# Fitting a nanobody to the helical face of a CopG domain protein

The site on this target, a bacterial ribbon-helix-helix CopG domain-containing protein, posed a problem of mixed chemistry. Its helices set aromatic and aliphatic side chains among arginines and carboxylates, so a binder had to cover nonpolar surface while accommodating both kinds of charge. All structures and outcomes here were predicted computationally, and none was tested by experiment.

Target sequence: MEAVGLLRKIAQELQLTEEDLIRQGLRAFLEQRIRELRAEWIEITGRYGVAGVEEMEARYREGTLKEADTWRDLQRLDRLEYQIEQLQRLLETLS

Starting nanobody: EVQLVESGGGVVQPGGSLRLSCAASGFTFSSSSMSWVRQAPGKGPEWVSSILGNTGYTLYADSVKGRFTISRDNSKNTLYLQMNSLRPEDTALYYCAKEKEGSFRIEYSSQGTLVTVSS

Numbering runs sequentially along each chain and follows no antibody scheme. In the starting model, binder Trp47, Leu52, Leu59 and Ile106 covered the area around target Trp71 and Leu74. The backbone of the second binding loop, CDR2, hydrogen-bonded to target Asp78, while binder Lys65 and Glu99 formed salt bridges with target Glu67 and Arg79, respectively. Each mutant was built from the running best and compared with it.

## L52V

Shortening binder Leu52 in CDR2 to valine was computed to be unfavorable. The leucine had rested against target Leu74, Gln75 and Asp78. Valine may have lacked the reach to replace it, but the mutant could not be placed reliably on the target, and the starting design was retained.

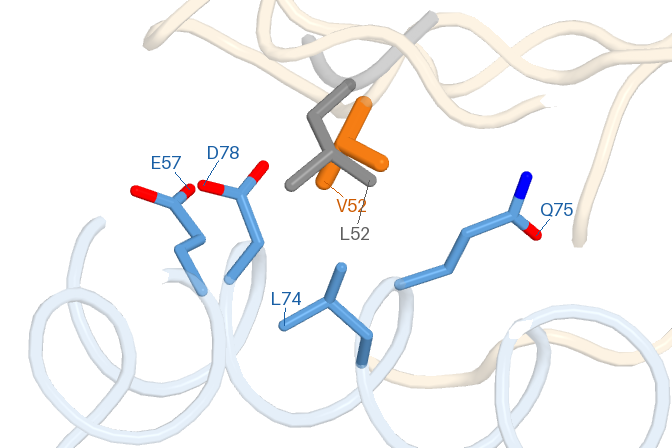
L52V laid onto the earlier pose, with the old side chain in gray, the new one in orange and target Glu57, Leu74, Gln75 and Asp78 in blue. Dashes in these pictures mark polar contacts in a single prediction; the text goes by what most predictions agree on, which may be fewer bonds.

## S35Y and L52N

Together, S35Y and L52N were computed to be strongly unfavorable. Binder Ser35 had hydrogen-bonded to target Gln75, which binder Leu52 also touched. No dependable pose emerged, so crowding by the tyrosine and a polar amide beside target Leu74 were only possible explanations.

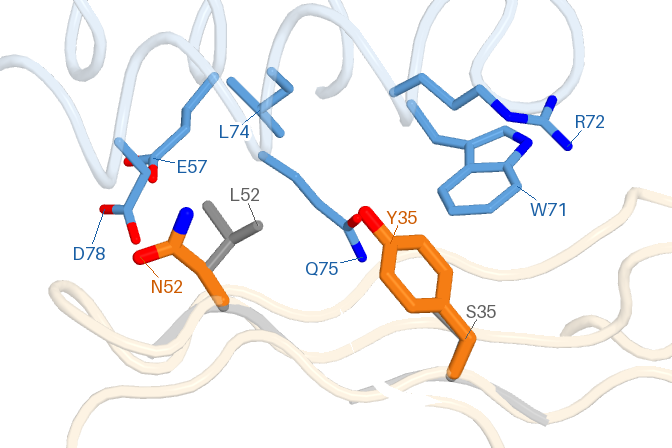
L52N and S35Y laid onto the earlier pose, near target Trp71, Leu74, Gln75 and Asp78.

## S33H

The computed effect of S33H, in CDR1, was strongly unfavorable. The small serine had sat against target Gln75, and an imidazole ring may not have fitted there. The mutant's placement was too uncertain to confirm this.

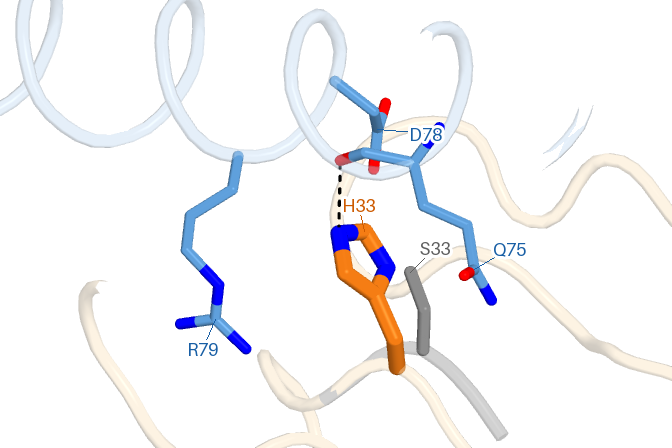
S33H with target Gln75, Asp78 and Arg79.

## Y57F and F104Q

Combining Y57F in CDR2 with F104Q in CDR3 was computed to be favorable, and this mutant became the running best. Without its hydroxyl, binder residue 57 lost a hydrogen bond to the backbone of target Glu57, but the ring stayed against target Glu57, Tyr60 and Arg61 and also reached Leu74.

Binder Phe104 had lain against target Arg72 and Arg76. Glutamine kept the Arg76 contact, bonded to Arg72 through its backbone and hydrogen-bonded to target Asp73, so an amide plausibly suited this charged patch. Elsewhere, target Arg79 gained a backbone hydrogen bond from binder Ser31 and a salt bridge with binder Glu101, while target Gln75 lost its bonds to binder Ser35 and Ser50. Neither change could be credited alone.

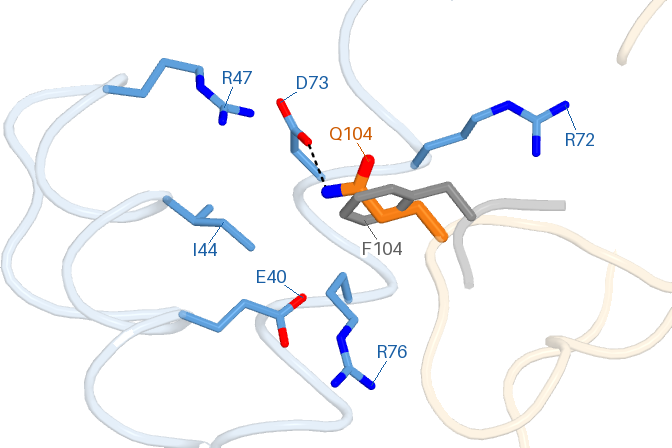
F104Q with target residues including Arg72, Asp73 and Arg76.

## G53Y and L59R

The mutant carrying G53Y and L59R was computed to be strongly unfavorable and had no trustworthy pose. Binder Gly53 had made a backbone hydrogen bond to target Asp78, and binder Leu59 had nestled among target Tyr60, Glu67, Trp71 and Leu74. Either a bulky ring in the CDR2 turn or a charge in that largely nonpolar patch could have been responsible.

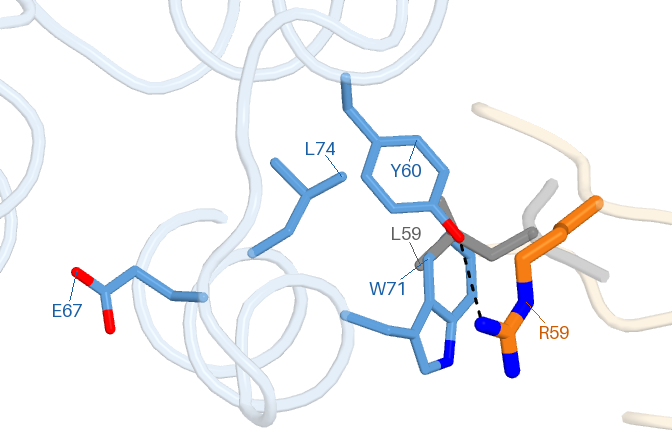
L59R among target Tyr60, Glu67, Trp71 and Leu74.

## F57V and T58H

F57V with T58H was computed to be about neutral, leaving the running best in place. Valine kept contact with target Glu57 but lost the ring's contacts with target Tyr60, Arg61 and Leu74, and binder Thr55 also let go of Glu57. Binder residue 58 only grazed target Glu67 in either form. The contacts did not explain why these losses cost so little.

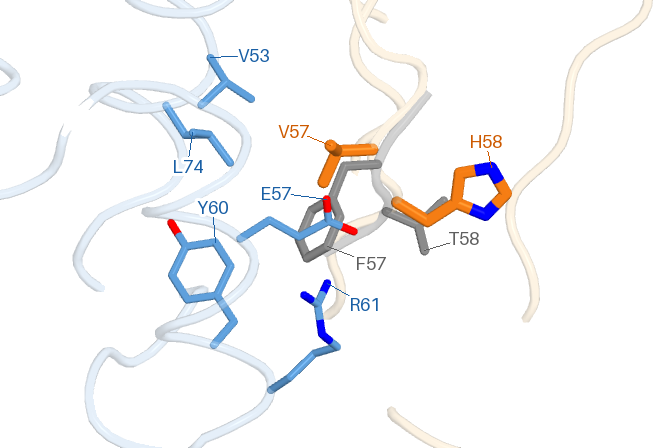
F57V and T58H with target Val53, Glu57, Tyr60, Arg61 and Leu74.

## L52V and E101D

Shortening two binder side chains, through L52V and E101D, was computed to be unfavorable. Val52 still touched target Leu74 and Asp78 but no longer Gln75. Asp101 kept the salt bridge to target Arg79 but lost glutamate's hydrogen bond to target Gln83. Among other shifts, binder Ser35 and Ser50 regained their bonds to Gln75, while binder Ser31 and Thr55 lost backbone bonds. Since L52V had been unfavorable alone, it probably contributed here.

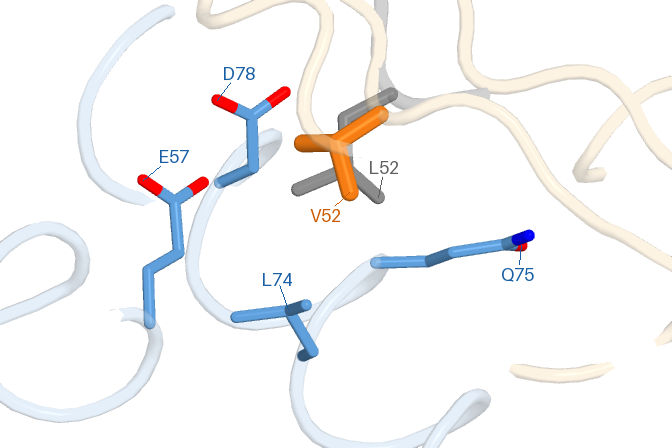
L52V with target Glu57, Leu74, Gln75 and Asp78.

## S31T and S35H

The CDR1 changes S31T and S35H were computed to be favorable, and both were carried forward. Threonine preserved serine's hydrogen bonds to target Arg79 and its contact with target Tyr82. Binder Ser35 had only skimmed target Trp71 and Gln75, whereas histidine settled against both. Gln75 also gained a backbone bond from binder Gln104 and lost contact with binder Ser33 and Glu99. Better filling of the space beside Trp71 was a plausible reason, though S35H was not tested alone.

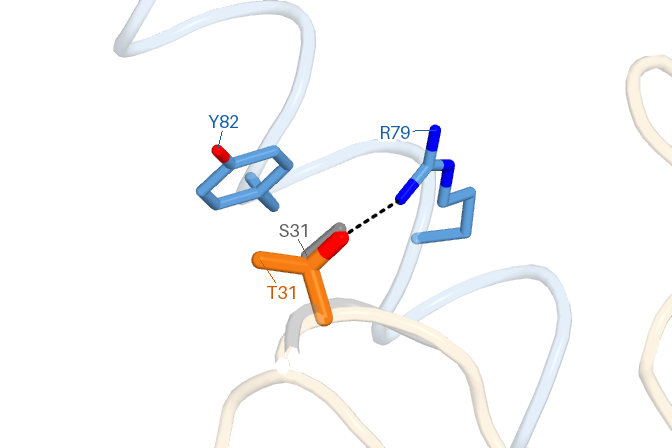
S31T beside target Arg79 and Tyr82.

## F57Y and E101F

No clear difference was computed for F57Y with E101F, and the pair was not kept. Binder Tyr57 touched target Glu57 and Tyr60 but no longer Arg61. Binder Phe101 leaned on target Gln83, giving up glutamate's hydrogen bond there and its salt bridge to target Arg79. Those polar contacts therefore seemed dispensable in this combination.

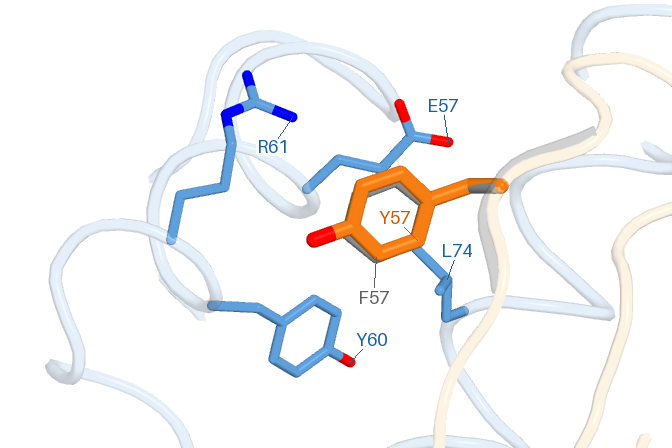
F57Y with target Glu57, Tyr60, Arg61 and Leu74.

## I106R

On its own, the CDR3 change I106R was computed to be unfavorable. Isoleucine had lain against target Trp71, while arginine found no lasting partner. Binder Glu101 and Gln104 also lost hydrogen bonds, although binder His35 gained one to target Gln75 and binder Glu107 formed a salt bridge with target Arg72. The indole of Trp71 appeared better served by a nonpolar neighbor.

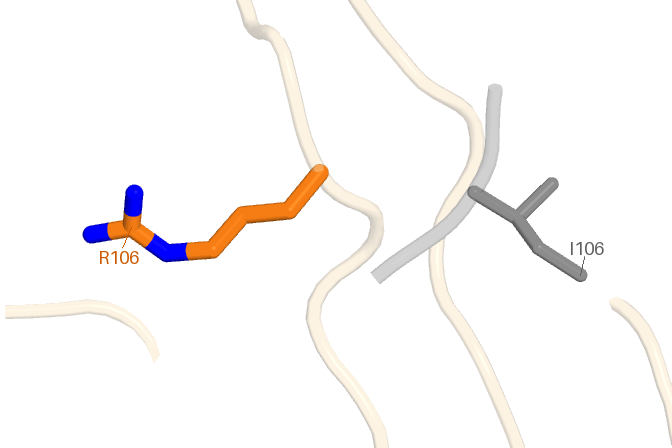
I106R with the old binder laid onto the new pose and no target residue near enough to be drawn.

## G102Y and Q104L

An unfavorable result was computed for G102Y with Q104L. Binder residue 102 only brushed target Arg76, before and after. Binder Gln104 had engaged target Arg72, Asp73, Gln75 and Arg76, but leucine made no persistent contact, and the salt bridge from binder Glu99 to target Arg79 disappeared. Leucine may have suited this polar patch poorly, or losing the flexible glycine may have reshaped CDR3.

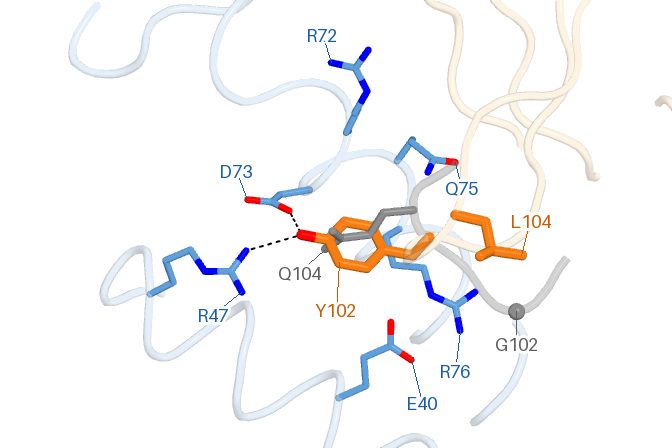
Q104L and G102Y, with the old binder laid onto the new pose, near target Arg72, Asp73, Gln75 and Arg76.

## Q104D

Q104D was computed to be roughly neutral, so glutamine stayed. Aspartate lay against target Arg72 and Arg76 and kept the backbone bond to target Gln75, but it brought a negative charge near target Asp73, where glutamine had made a hydrogen bond. Attraction to the arginines may have offset that repulsion.

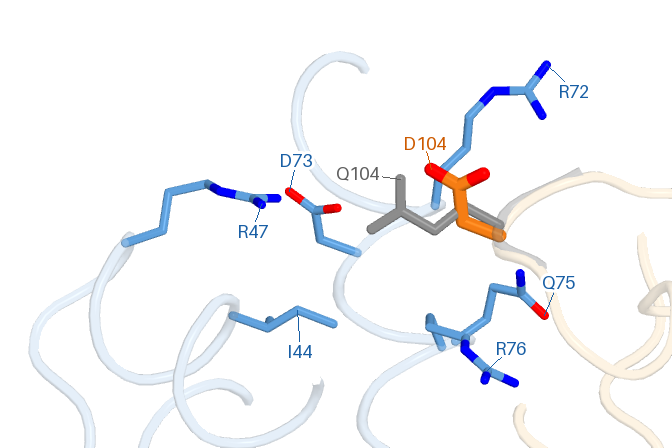
Q104D with target residues including Arg72, Asp73, Gln75 and Arg76.

## F57Y and L59F

Pairing F57Y with L59F left the computed outcome about the same, and neither change was adopted. Binder Tyr57 retained the contacts with target Glu57, Tyr60 and Arg61. Binder Phe59 met target Tyr60, Glu67, Trp71 and Leu74 just as leucine had, suggesting that this patch could accept a larger hydrophobic group.

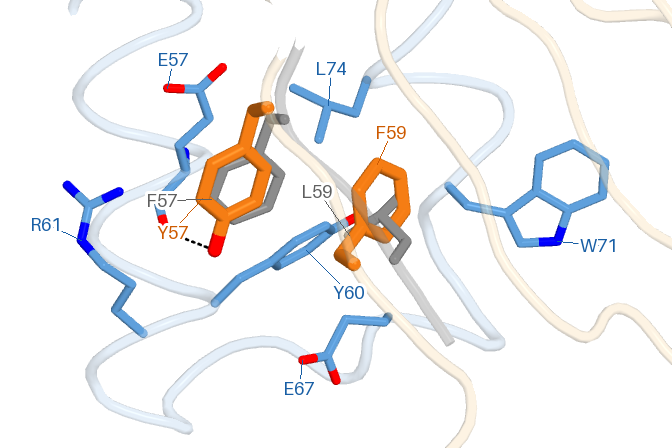
L59F and F57Y with target Glu57, Tyr60, Arg61, Glu67, Trp71 and Leu74.

## R105E

Reversing a CDR3 charge with R105E was computed to be favorable, and the mutant became the running best. Both side chains made only glancing contact with target Arg72 and Gln75, and the visible gain was binder Gln104 settling against Arg72. Direct contacts thus explained little. Charges act at a distance, however, and a carboxylate probably suited this arginine-rich stretch of the target better.

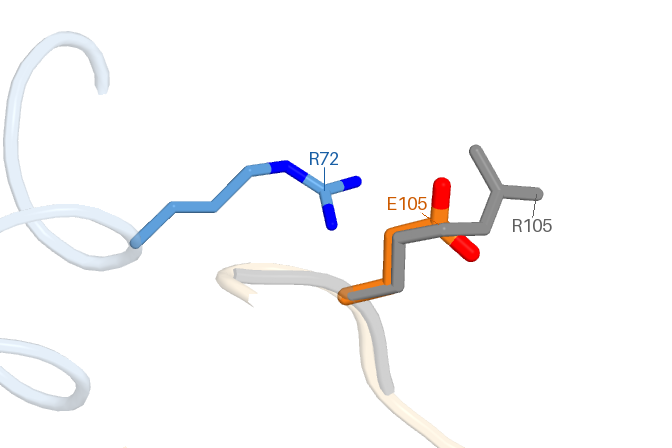
R105E near target Arg72.

## L52W

Enlarging binder Leu52 to tryptophan was computed to be strongly unfavorable. The indole kept contact with target Leu74 and Gln75 and reached Trp71, but left Asp78. Hydrogen bonds to Asp78 from the binder's Gly53 backbone and Thr55 side chain were lost, and new bonds to Gln75 did not compensate. The larger ring seemed to have displaced CDR2 from that carboxylate.

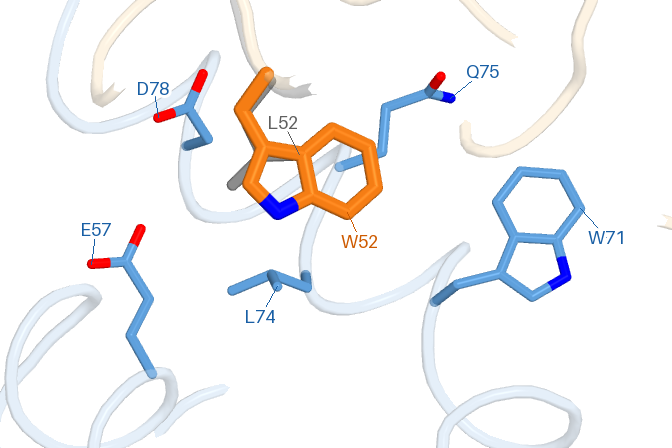
L52W with target Glu57, Trp71, Leu74, Gln75 and Asp78.

## L52S and E99R

For L52S with E99R, the computed effect was strongly unfavorable. Serine touched only target Asp78, losing leucine's contacts with Leu74 and Gln75. Binder Arg99 bonded to the backbone of target Arg72 in place of glutamate's salt bridge to target Arg79, and binder Gln104 lost much of its hold. Reduced nonpolar contact and added positive charge could both have contributed.

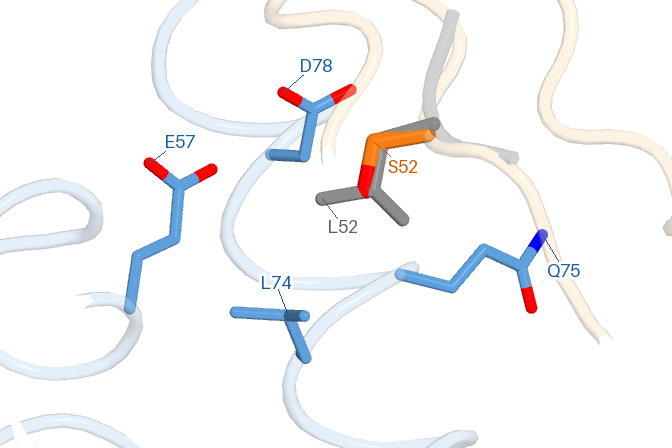
L52S with target Glu57, Leu74, Gln75 and Asp78.

## The final design and what the target wants

The best design overall carried S31T, S35H, Y57F, F104Q and R105E. It was computed to be far more favorable than the start, and its interface was predicted with confidence.

Final nanobody: EVQLVESGGGVVQPGGSLRLSCAASGFTFSTSSMHWVRQAPGKGPEWVSSILGNTGFTLYADSVKGRFTISRDNSKNTLYLQMNSLRPEDTALYYCAKEKEGSQEIEYSSQGTLVTVSS

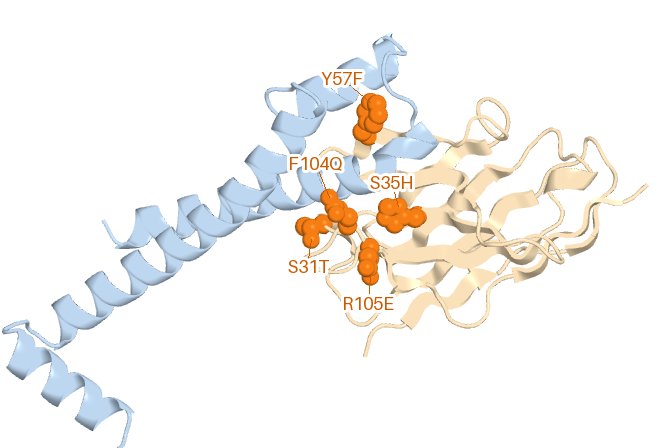
The final complex, with the target in pale blue, the binder in pale orange and the side chains that differ from the start as orange spheres.

The predictions favored nonpolar cover over target Trp71 and Leu74, supplied by binder Trp47, Leu52, Leu59 and Ile106, alongside hydrogen bonds from binder residues 53 to 55 to target Asp78. Position 52 appeared to need leucine's size and shape, since every mutant that replaced it fared worse. Position 59 tolerated phenylalanine, and position 57 tolerated tyrosine or valine, each in paired changes. Binder Thr31 and His35 were favored as a pair.

Around that center, the predictions favored polar or acidic CDR3 side chains facing target Arg72, Arg76 and Arg79: glutamine or aspartate at 104, glutamate at 105 and probably glutamate at 99. Binder Lys65 kept its salt bridge to target Glu67, though neither it nor Trp47 was varied. The predictions argued against histidine at binder position 33 and arginine at 105 or 106. Tyrosine at 35, 53 or 102, arginine at 59 or 99 and leucine at 104 were also suspect, but each appeared only alongside another change.